# Designing a minibinder for an Alicyclobacillus helix-turn-helix regulator

The surface this binder covers is formed by a short helix, the stretch of chain that follows it, and strands near both ends of the target sequence. It mixes hydrophobic side chains with serines, charged groups and exposed backbone. The target is a helix-turn-helix transcriptional regulator from Alicyclobacillus, and the binder has 93 residues. All structures and outcomes here are computed predictions, plausible but untested by experiment.

Target sequence: MVMLNVNVEKLSDLLLERGWSQQRLAKELCVNPSYVSLVVNRRRNPSSRFVSGVLSAFPSVRFEELFKVS

Starting binder: SKRLEEISDIMNLALKAEDPEEALALFQRFVEAVEEFARESGGSEALERMLKEFAELAEKRREESDEEEFMYDLIWFVMQLYVAVMEEEEEQQ

Backbone model:
């Protein structure tokens, strides 16, 4: 199983630029806000839904900018 | 390397594709690029094993999963293959 680390600073900047809360992100990804919080706090490994959803929401951003193998 | 850039580019397109047919074509291209990487690297046993597992999993999950679940399973495995490629490259340096 691959463990991914979220670049929290980059994700936070993207959300701020878009005017999105974590709750809005959760809505756009069709996941629970508590799940988003766990991923952002690195207490849960990001699912493929989270990864694909974030990259689709921010299409100019590459996987490598937001996710790093631990 | 140009092969690693190609693999990364295809993966990034595949992860963002909204059309299932486009996504599947990109997943196929991604696998082909990883196969070429493995051959150029002198035949990585780990990558070859993962490629075989990917093909077997994709065939089985297509029969058992609804289409959305199947697509997320493929995305998950694409991410696993990508990491394995990057780990192989790091070990060779």
């Amino acid at each position: 199983m691959v463990m991914l680390n979220v670049n929290v600073e980059k994700l936070s900047d993207l959300l701020l630029e878009r005017g999105w809360s974590q709750q809005r992100l959760a809505k756009e990804l069709c996941v629970n806000p508590s799940y988003v919080s766990l991923v952002v706090n690195r207490r849960r490994n990001p699912s493929s839904r989270f990864v694909s959803g974030v990259l689709s929401a921010f299409p100019s951003v590459r996987f490598e900018e937001l996710f790093k193998v631990s | 390397s140009k092969r690693l850039e190609e693999i990364s580019d295809i993966m990034n397109l595949a992860l963002k594709a909204e059309d299932p047919e486009e996504a599947l074509a990109l997943f196929q291209r991604f696998v082909e690029a990883v196969e070429e990487f493995a051959r150029e690297s002198g035949g990585s046993e780990a990558l070859e094993r993962m490629l075989k597992e990917f093909a077997e999993l994709a065939e089985k999950r297509r029969e058992e999963s609804d289409e959305e679940e199947f697509m997320y399973d493929l995305i998950w495995f694409v991410m696993q293959l990508y990491v394995a490629v990057m780990e192989e490259e790091e070990e060779q340096q």

At the start, binder helix 1 lies along target Ser52, Leu55, Pro59 and Val61 through Glu64. Helix 4 meets target Ser48, Arg49, Val51, Phe63, Glu64, Val2 and Val69. Salt bridges join binder Asp9 to target Arg62 and binder Glu68 to target Arg49.

Each step makes one or more swaps in the running best, initially the starting binder, and is compared with it.

## Step 1. Y72H

Binder Tyr72, in helix 4, rests against target Ser48 and Arg49, and its backbone hydrogen-bonds to Ser48. Y72H is predicted to weaken binding to the target, so the starting binder stays.

Histidine keeps the backbone bond and the Arg49 contact, but trades packing against Ser48 for a hydrogen bond. Binder Leu15 also loses its backbone bond to target Ser52. The smaller, more polar ring probably covers this patch less well.

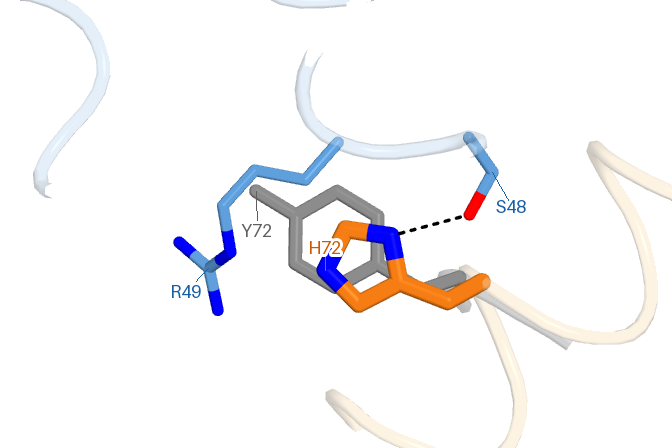
Y72H beside target Ser48 and Arg49, with the old side chain gray, the new one orange and target residues blue. Dashes in these pictures mark polar contacts in a single prediction; the description keeps to bonds found in a majority of the models.

## Step 2. K16R and M79I

Binder Lys16, in helix 1, touches target Leu55 and Pro59 and hydrogen-bonds to the backbone of Pro59 and Val61. Met79, in helix 4, touches target Ser48, Val51 and Phe63. For this binder, K16R with M79I is expected to help binding, and the pair enters the running best.

Arg16 keeps the packing and bonds to the target backbone at Leu55, Phe58 and Val61. Ile79 retains Val51 and Phe63, while binder Trp76 takes over the Ser48 contact. Arginine's broad tip suits backbone carbonyls, and isoleucine is less floppy than methionine, so either could be responsible.

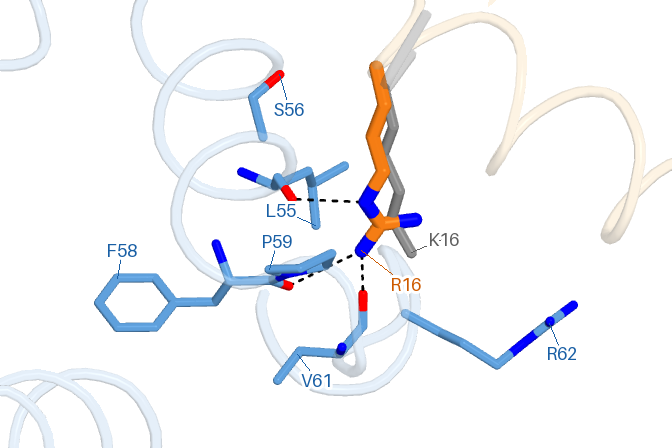
K16R with target Leu55, Ser56, Phe58, Pro59, Val61 and Arg62.

## Step 3. L15V and Y72Q

Binder Leu15, in helix 1, nestles against target Leu55 and Phe63, with its backbone bonded to Ser52. Tyr72 covers target Ser48 and Arg49. In the model, L15V with Y72Q leaves a weaker binder, and neither is kept.

Val15 retains only the backbone bond. Gln72 hydrogen-bonds to Ser48 and the backbone of Arg49 but loses the ring's packing. The new polar contacts apparently cannot make up for the lost packing, though we cannot divide the cost between the swaps.

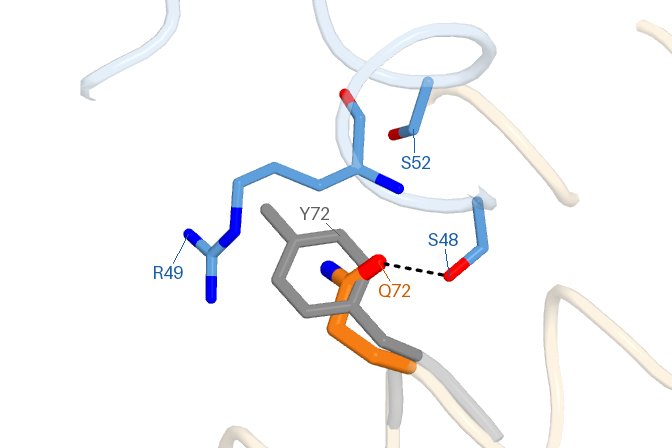
Y72Q with target Ser48, Arg49 and Ser52.

## Step 4. E18K

Binder Glu18 sits in the loop after helix 1 and has no lasting contact with the target. E18K is predicted to favor binding, and it joins the running best.

Lys18 makes no lasting contact either, so the contacts do not explain the gain. Reversing the charge might alter longer-range electrostatics or the loop's shape.

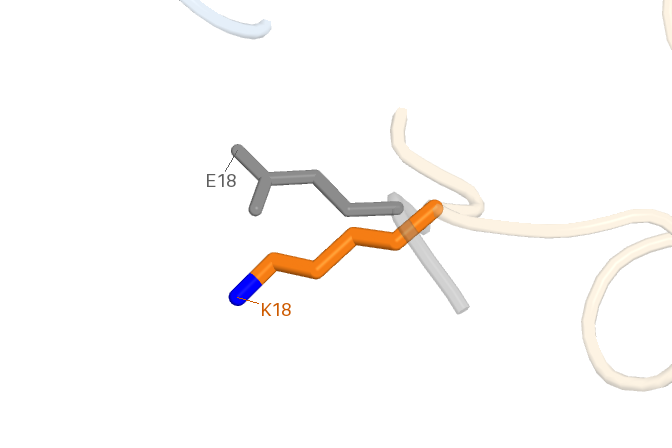
E18K, with no target residue near enough to draw.

## Step 5. Q80E and M86Q

Binder Gln80, in helix 4, touches target Val2 and hydrogen-bonds to its backbone. Met86, farther along, is clear of the target. Computed affinity following Q80E and M86Q turns out about unchanged, so the running best stands.

Glu80 still touches Val2 but loses the hydrogen bond, and Gln86 stays clear. Binder Trp76 gains contact with target Val2 and Leu4, which may offset the loss.

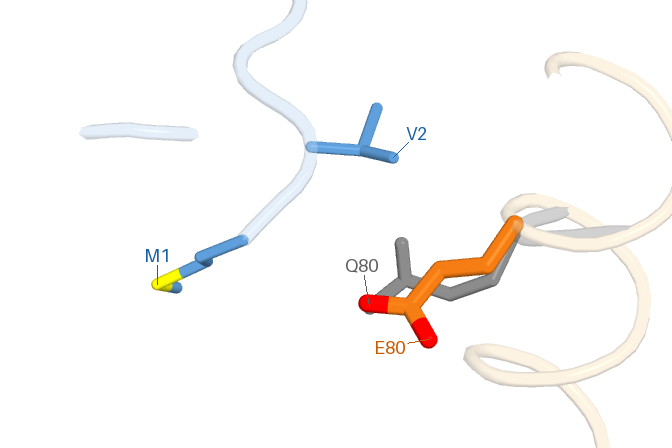
Q80E beside target Met1 and Val2.

## Step 6. E36A and I75V

Binder Glu36, in helix 2, lies off the interface, while Ile75, in helix 4, touches target Ser48. Were the binder to take on E36A and I75V, the expected result would be little change in binding. Neither is adopted.

Ala36 makes no contact, Val75 still reaches Ser48, and binder Arg16 adds a bond to the backbone of target Pro59. Isoleucine's extra carbon seems dispensable here.

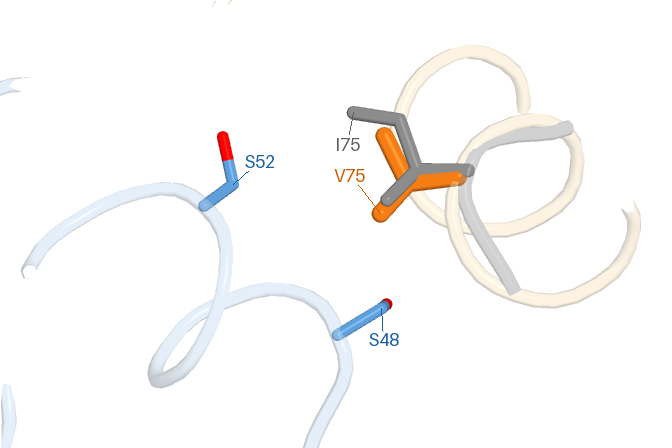
I75V with target Ser48 and Ser52.

## Step 7. S41L and Q80E

Binder Ser41, in helix 2, does not engage the target, and Gln80 touches and hydrogen-bonds to target Val2. S41L with Q80E leaves predicted binding essentially unchanged, and the pair is set aside.

Leu41 remains off the interface. As in step 5, Glu80 gives up the hydrogen bond while binder Trp76 meets target Val2 and Leu4, suggesting a roughly even trade.

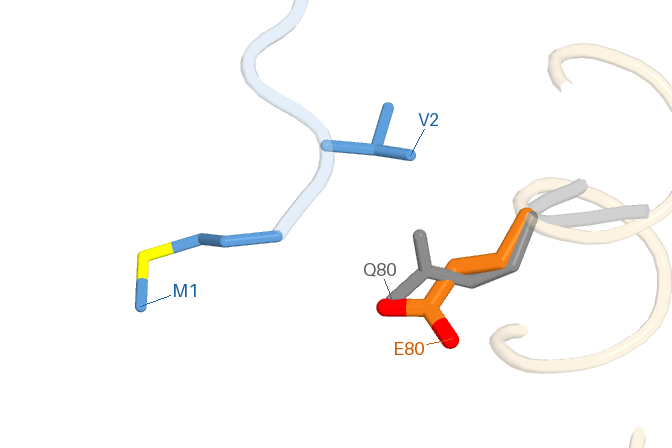
Q80E next to target Met1 and Val2.

## Step 8. F54I and Q80E

Binder Phe54, in helix 3, has no persistent target contact, and Gln80 again starts out bonded to the backbone of target Val2. For this binder, F54I with Q80E is computed to help binding. Both swaps enter the running best.

Ile54 does not reach the target, and the changes around binder Glu80 and Trp76 repeat those of steps 5 and 7. Because those steps were neutral, F54I may contribute, perhaps through the binder's internal packing. It is never tried alone, however, and the contacts leave the gain unexplained.

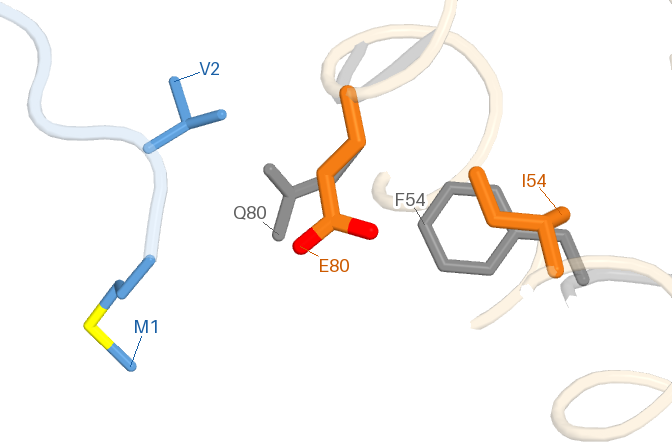
Q80E and F54I, shown with target Met1 and Val2.

## Step 9. A55R and I75V

Binder Ala55, in helix 3, is away from the interface, and Ile75 touches target Ser48. A55R with I75V leaves an about equally good binder in the prediction, so the running best holds.

Arg55 finds no target partner, and Val75 keeps the Ser48 contact. As in step 6, either branched side chain appears adequate.

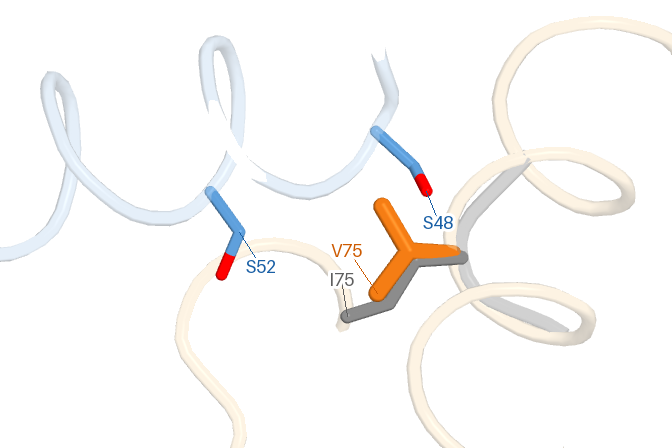
I75V near target Ser48 and Ser52.

## Step 10. R16Y

Binder Arg16 lies against target Leu55 and Pro59 and bonds to the backbone of Leu55, Phe58 and Val61. R16Y, within the binding region, is predicted to strongly disfavor binding, and arginine stays.

Tyr16 touches Leu55, Ser56 and Pro59 and bonds to the backbone of Pro59 and Val61. These contacts resemble those of the original lysine and do not account for so large a loss. A bulky, rigid ring may fit poorly where a flexible chain can adjust.

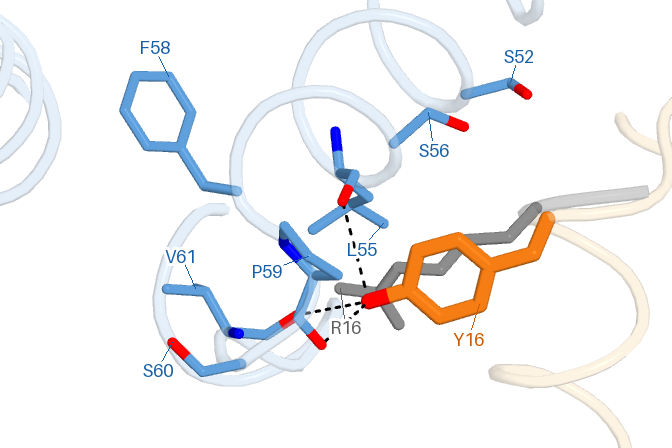
R16Y with target Ser52, Leu55, Ser56, Phe58, Pro59, Ser60 and Val61.

## Step 11. R16H and Y72F

Binder Arg16 spans the target from Leu55 to Val61, and Tyr72 covers target Ser48 and Arg49. Modelled affinity following R16H and Y72F turns out lower, and both are dropped.

His16 only touches Leu55 and bonds to its backbone, whereas Phe72 preserves tyrosine's contacts. Suspicion therefore falls on the short histidine ring, although a cost from removing tyrosine's hydroxyl cannot be excluded.

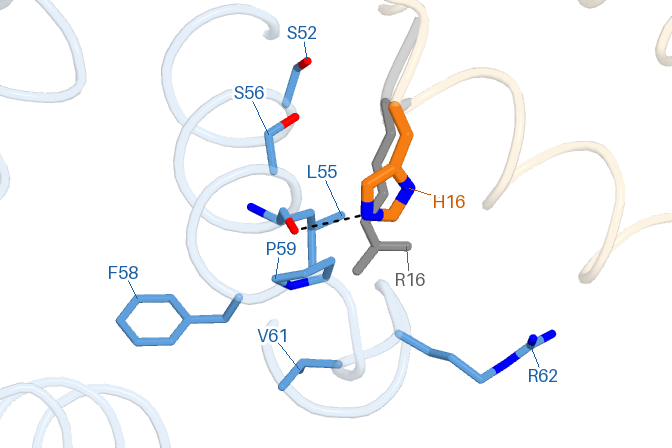
R16H with target Ser52, Leu55, Ser56, Phe58, Pro59, Val61 and Arg62.

## Step 12. Y82N

Binder Tyr82, in helix 4, leans on target Phe63 and Glu64 and hydrogen-bonds to Glu64. Were the binder to take on Y82N, the predicted result would be no clear change in binding. Tyrosine is retained.

Asn82 loses all these contacts, so they apparently contribute little. A contact can be conspicuous in a structure without being needed.

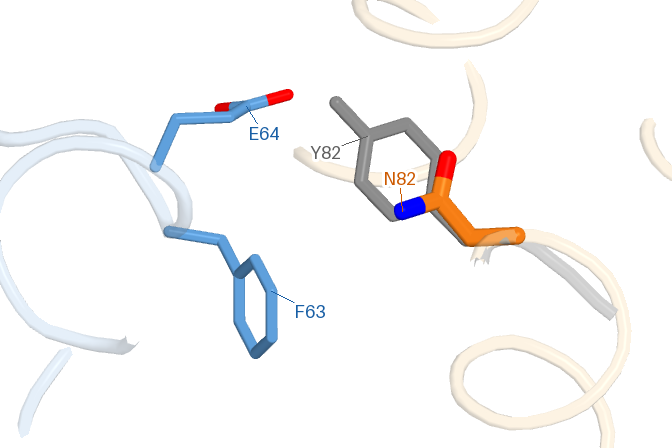
Y82N with target Phe63 and Glu64.

## Step 13. V83T

Binder Val83, in helix 4, touches target Val2 and Val69. V83T leaves expected binding about where it was, and valine remains.

Threonine, similar in shape but more polar, keeps Val69 and loses Val2. This position seems not to need a fully hydrophobic side chain.

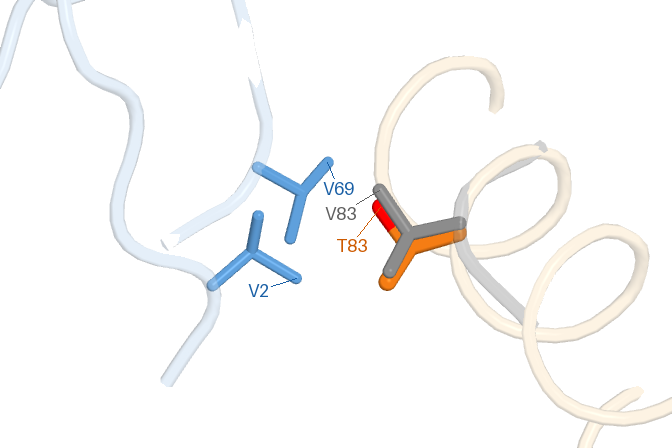
V83T with target Val2 and Val69.

## Step 14. M11V and L15S

In binder helix 1, Met11 touches target Phe63, and Leu15 touches Leu55 and Phe63. For this binder, M11V with L15S is predicted to hinder binding, so neither goes forward.

Val11 still meets Phe63, but Ser15 keeps only its backbone bond to target Ser52. Binder Ser8 loses its hydrogen bonds to target Arg62 and Glu64, and binder Tyr82 loses its bond to Glu64, although Arg16 gains one to the backbone of target Pro59. Shrinking both side chains probably leaves the hydrophobic patch underfilled and unsettles nearby polar contacts.

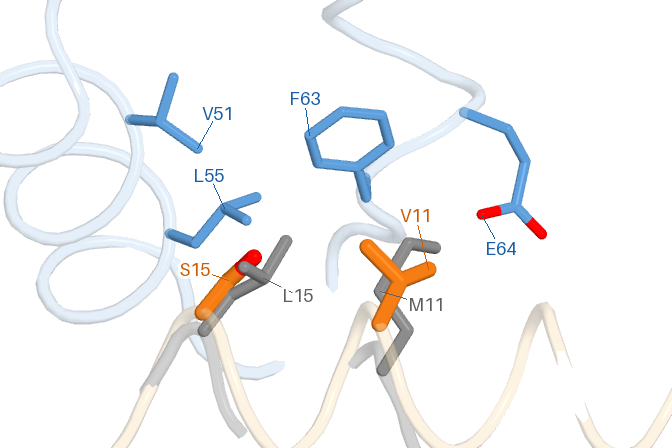
L15S and M11V with target Val51, Leu55, Phe63 and Glu64.

## Step 15. M11I and L15V

Binder Met11 and Leu15 share target Phe63, and Leu15 also reaches Leu55. M11I with L15V leaves a weaker binder by computation, and the running best is unchanged.

Ile11 keeps Phe63. Val15 touches target Val51 and Leu55 and remains bonded to Ser52, but misses Phe63, while binder Tyr82 parts from target Glu64. Each shortening of residue 15 has lost the Phe63 contact, which suggests reach matters, though a second swap has always been present.

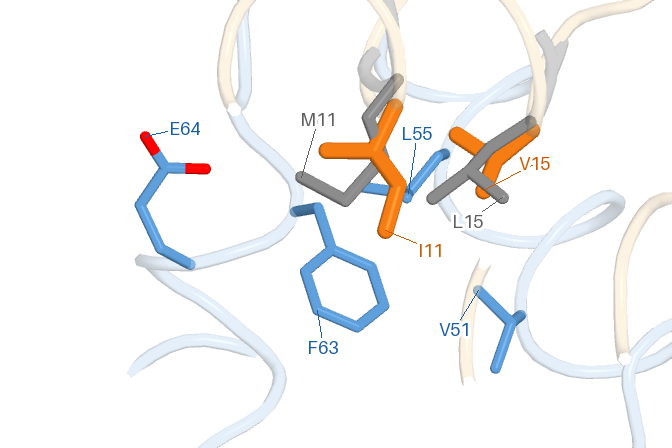
L15V and M11I with target Val51, Leu55, Phe63 and Glu64.

## Step 16. P20A and V83A

Binder Pro20, in helix 2, is off the interface, and Val83 touches target Val2 and Val69. P20A with V83A has a roughly neutral influence on predicted binding, and the pair is not kept.

Ala20 makes no contact, and Ala83 still reaches both valines. Binder Tyr82 now touches target Val69, and Arg16 adds a bond to the backbone of target Pro59. A small side chain seems sufficient at position 83.

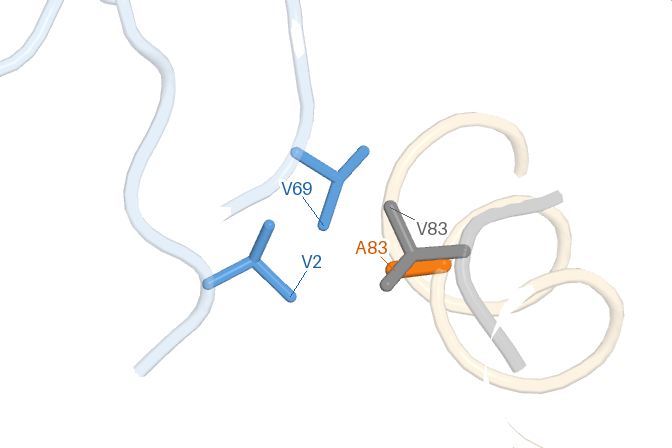
V83A with target Val2 and Val69.

## Step 17. L15F and V83A

Binder Leu15 sits against target Leu55 and Phe63, and Val83 against target Val2 and Val69. Predicted affinity following L15F and V83A turns out much the same, so the running best stays.

Phe15 keeps leucine's contacts and adds target Val51, while Ala83 keeps both valines. Binder Ile79 loses target Phe63, however, and binder Tyr82 exchanges target Glu64 for Val69. The larger ring seems to redistribute packing without improving it.

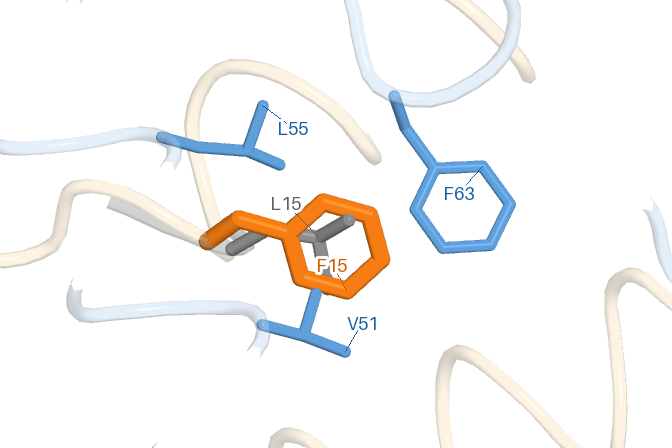
L15F with target Val51, Leu55 and Phe63.

## Step 18. R16Q

Binder Arg16 touches target Leu55 and Pro59 and bonds to the backbone of Leu55, Phe58 and Val61. Were the binder to take on R16Q, we would expect little change in binding. Arginine is kept.

Gln16 retains the packing but none of the hydrogen bonds, so neither those bonds nor the positive charge appears essential. Set beside tyrosine and histidine, this suggests that a flexible chain lying along Leu55 and Pro59 matters more.

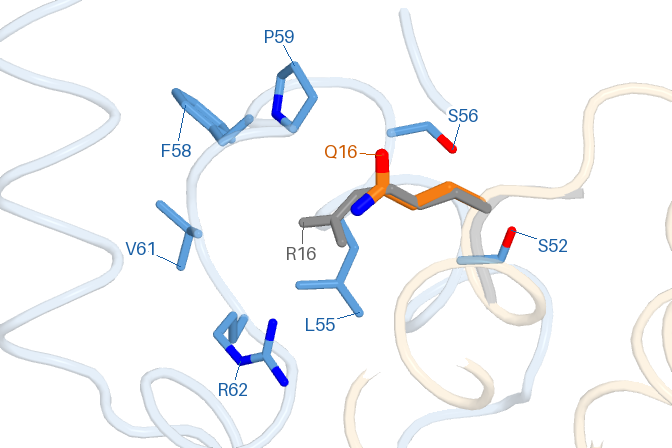
R16Q with target Ser52, Leu55, Ser56, Phe58, Pro59, Val61 and Arg62.

## The resulting binder

The best design overall comes from step 8 and carries K16R, E18K, F54I, M79I and Q80E. It is predicted to bind far better than the starting binder, and its interface is modelled with confidence.

Final binder: SKRLEEISDIMNLALRAKDPEEALALFQRFVEAVEEFARESGGSEALERMLKEIAELAEKRREESDEEEFMYDLIWFVIELYVAVMEEEEEQQ

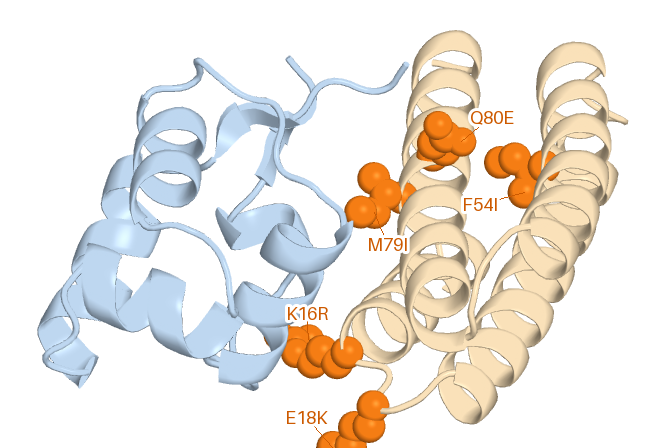
The whole final complex, with the target pale blue, the binder pale orange and side chains that differ from the start as orange spheres.

## What this target wants from a binder

The predictions favor hydrophobic cover over target Val51, Leu55 and Phe63, supplied by binder Met11, Leu15 and Ile79. Position 15 appears to need the reach of leucine or phenylalanine. Position 16 suits a flexible chain such as arginine or glutamine, and position 72 does best with tyrosine over target Ser48 and Arg49.

In the final model, binder Trp76 extends the cover across target Val2, Leu4, Ser47 and Ser48. Binder Ser8, Asp9 and Asn12 supply polar partners for target Arg62 and Glu64, and binder Glu68 pairs with target Arg49. None of these is swapped, so their importance is untested.

Binder positions 75, 80, 82 and 83 tolerate the changes tried, while the predicted gains involving positions 18 and 54 show that residues outside the interface deserve attention. The predictions argue against rings at position 16, above all tyrosine, against short side chains at 15, and against trading the packing of Tyr72 for extra hydrogen bonds.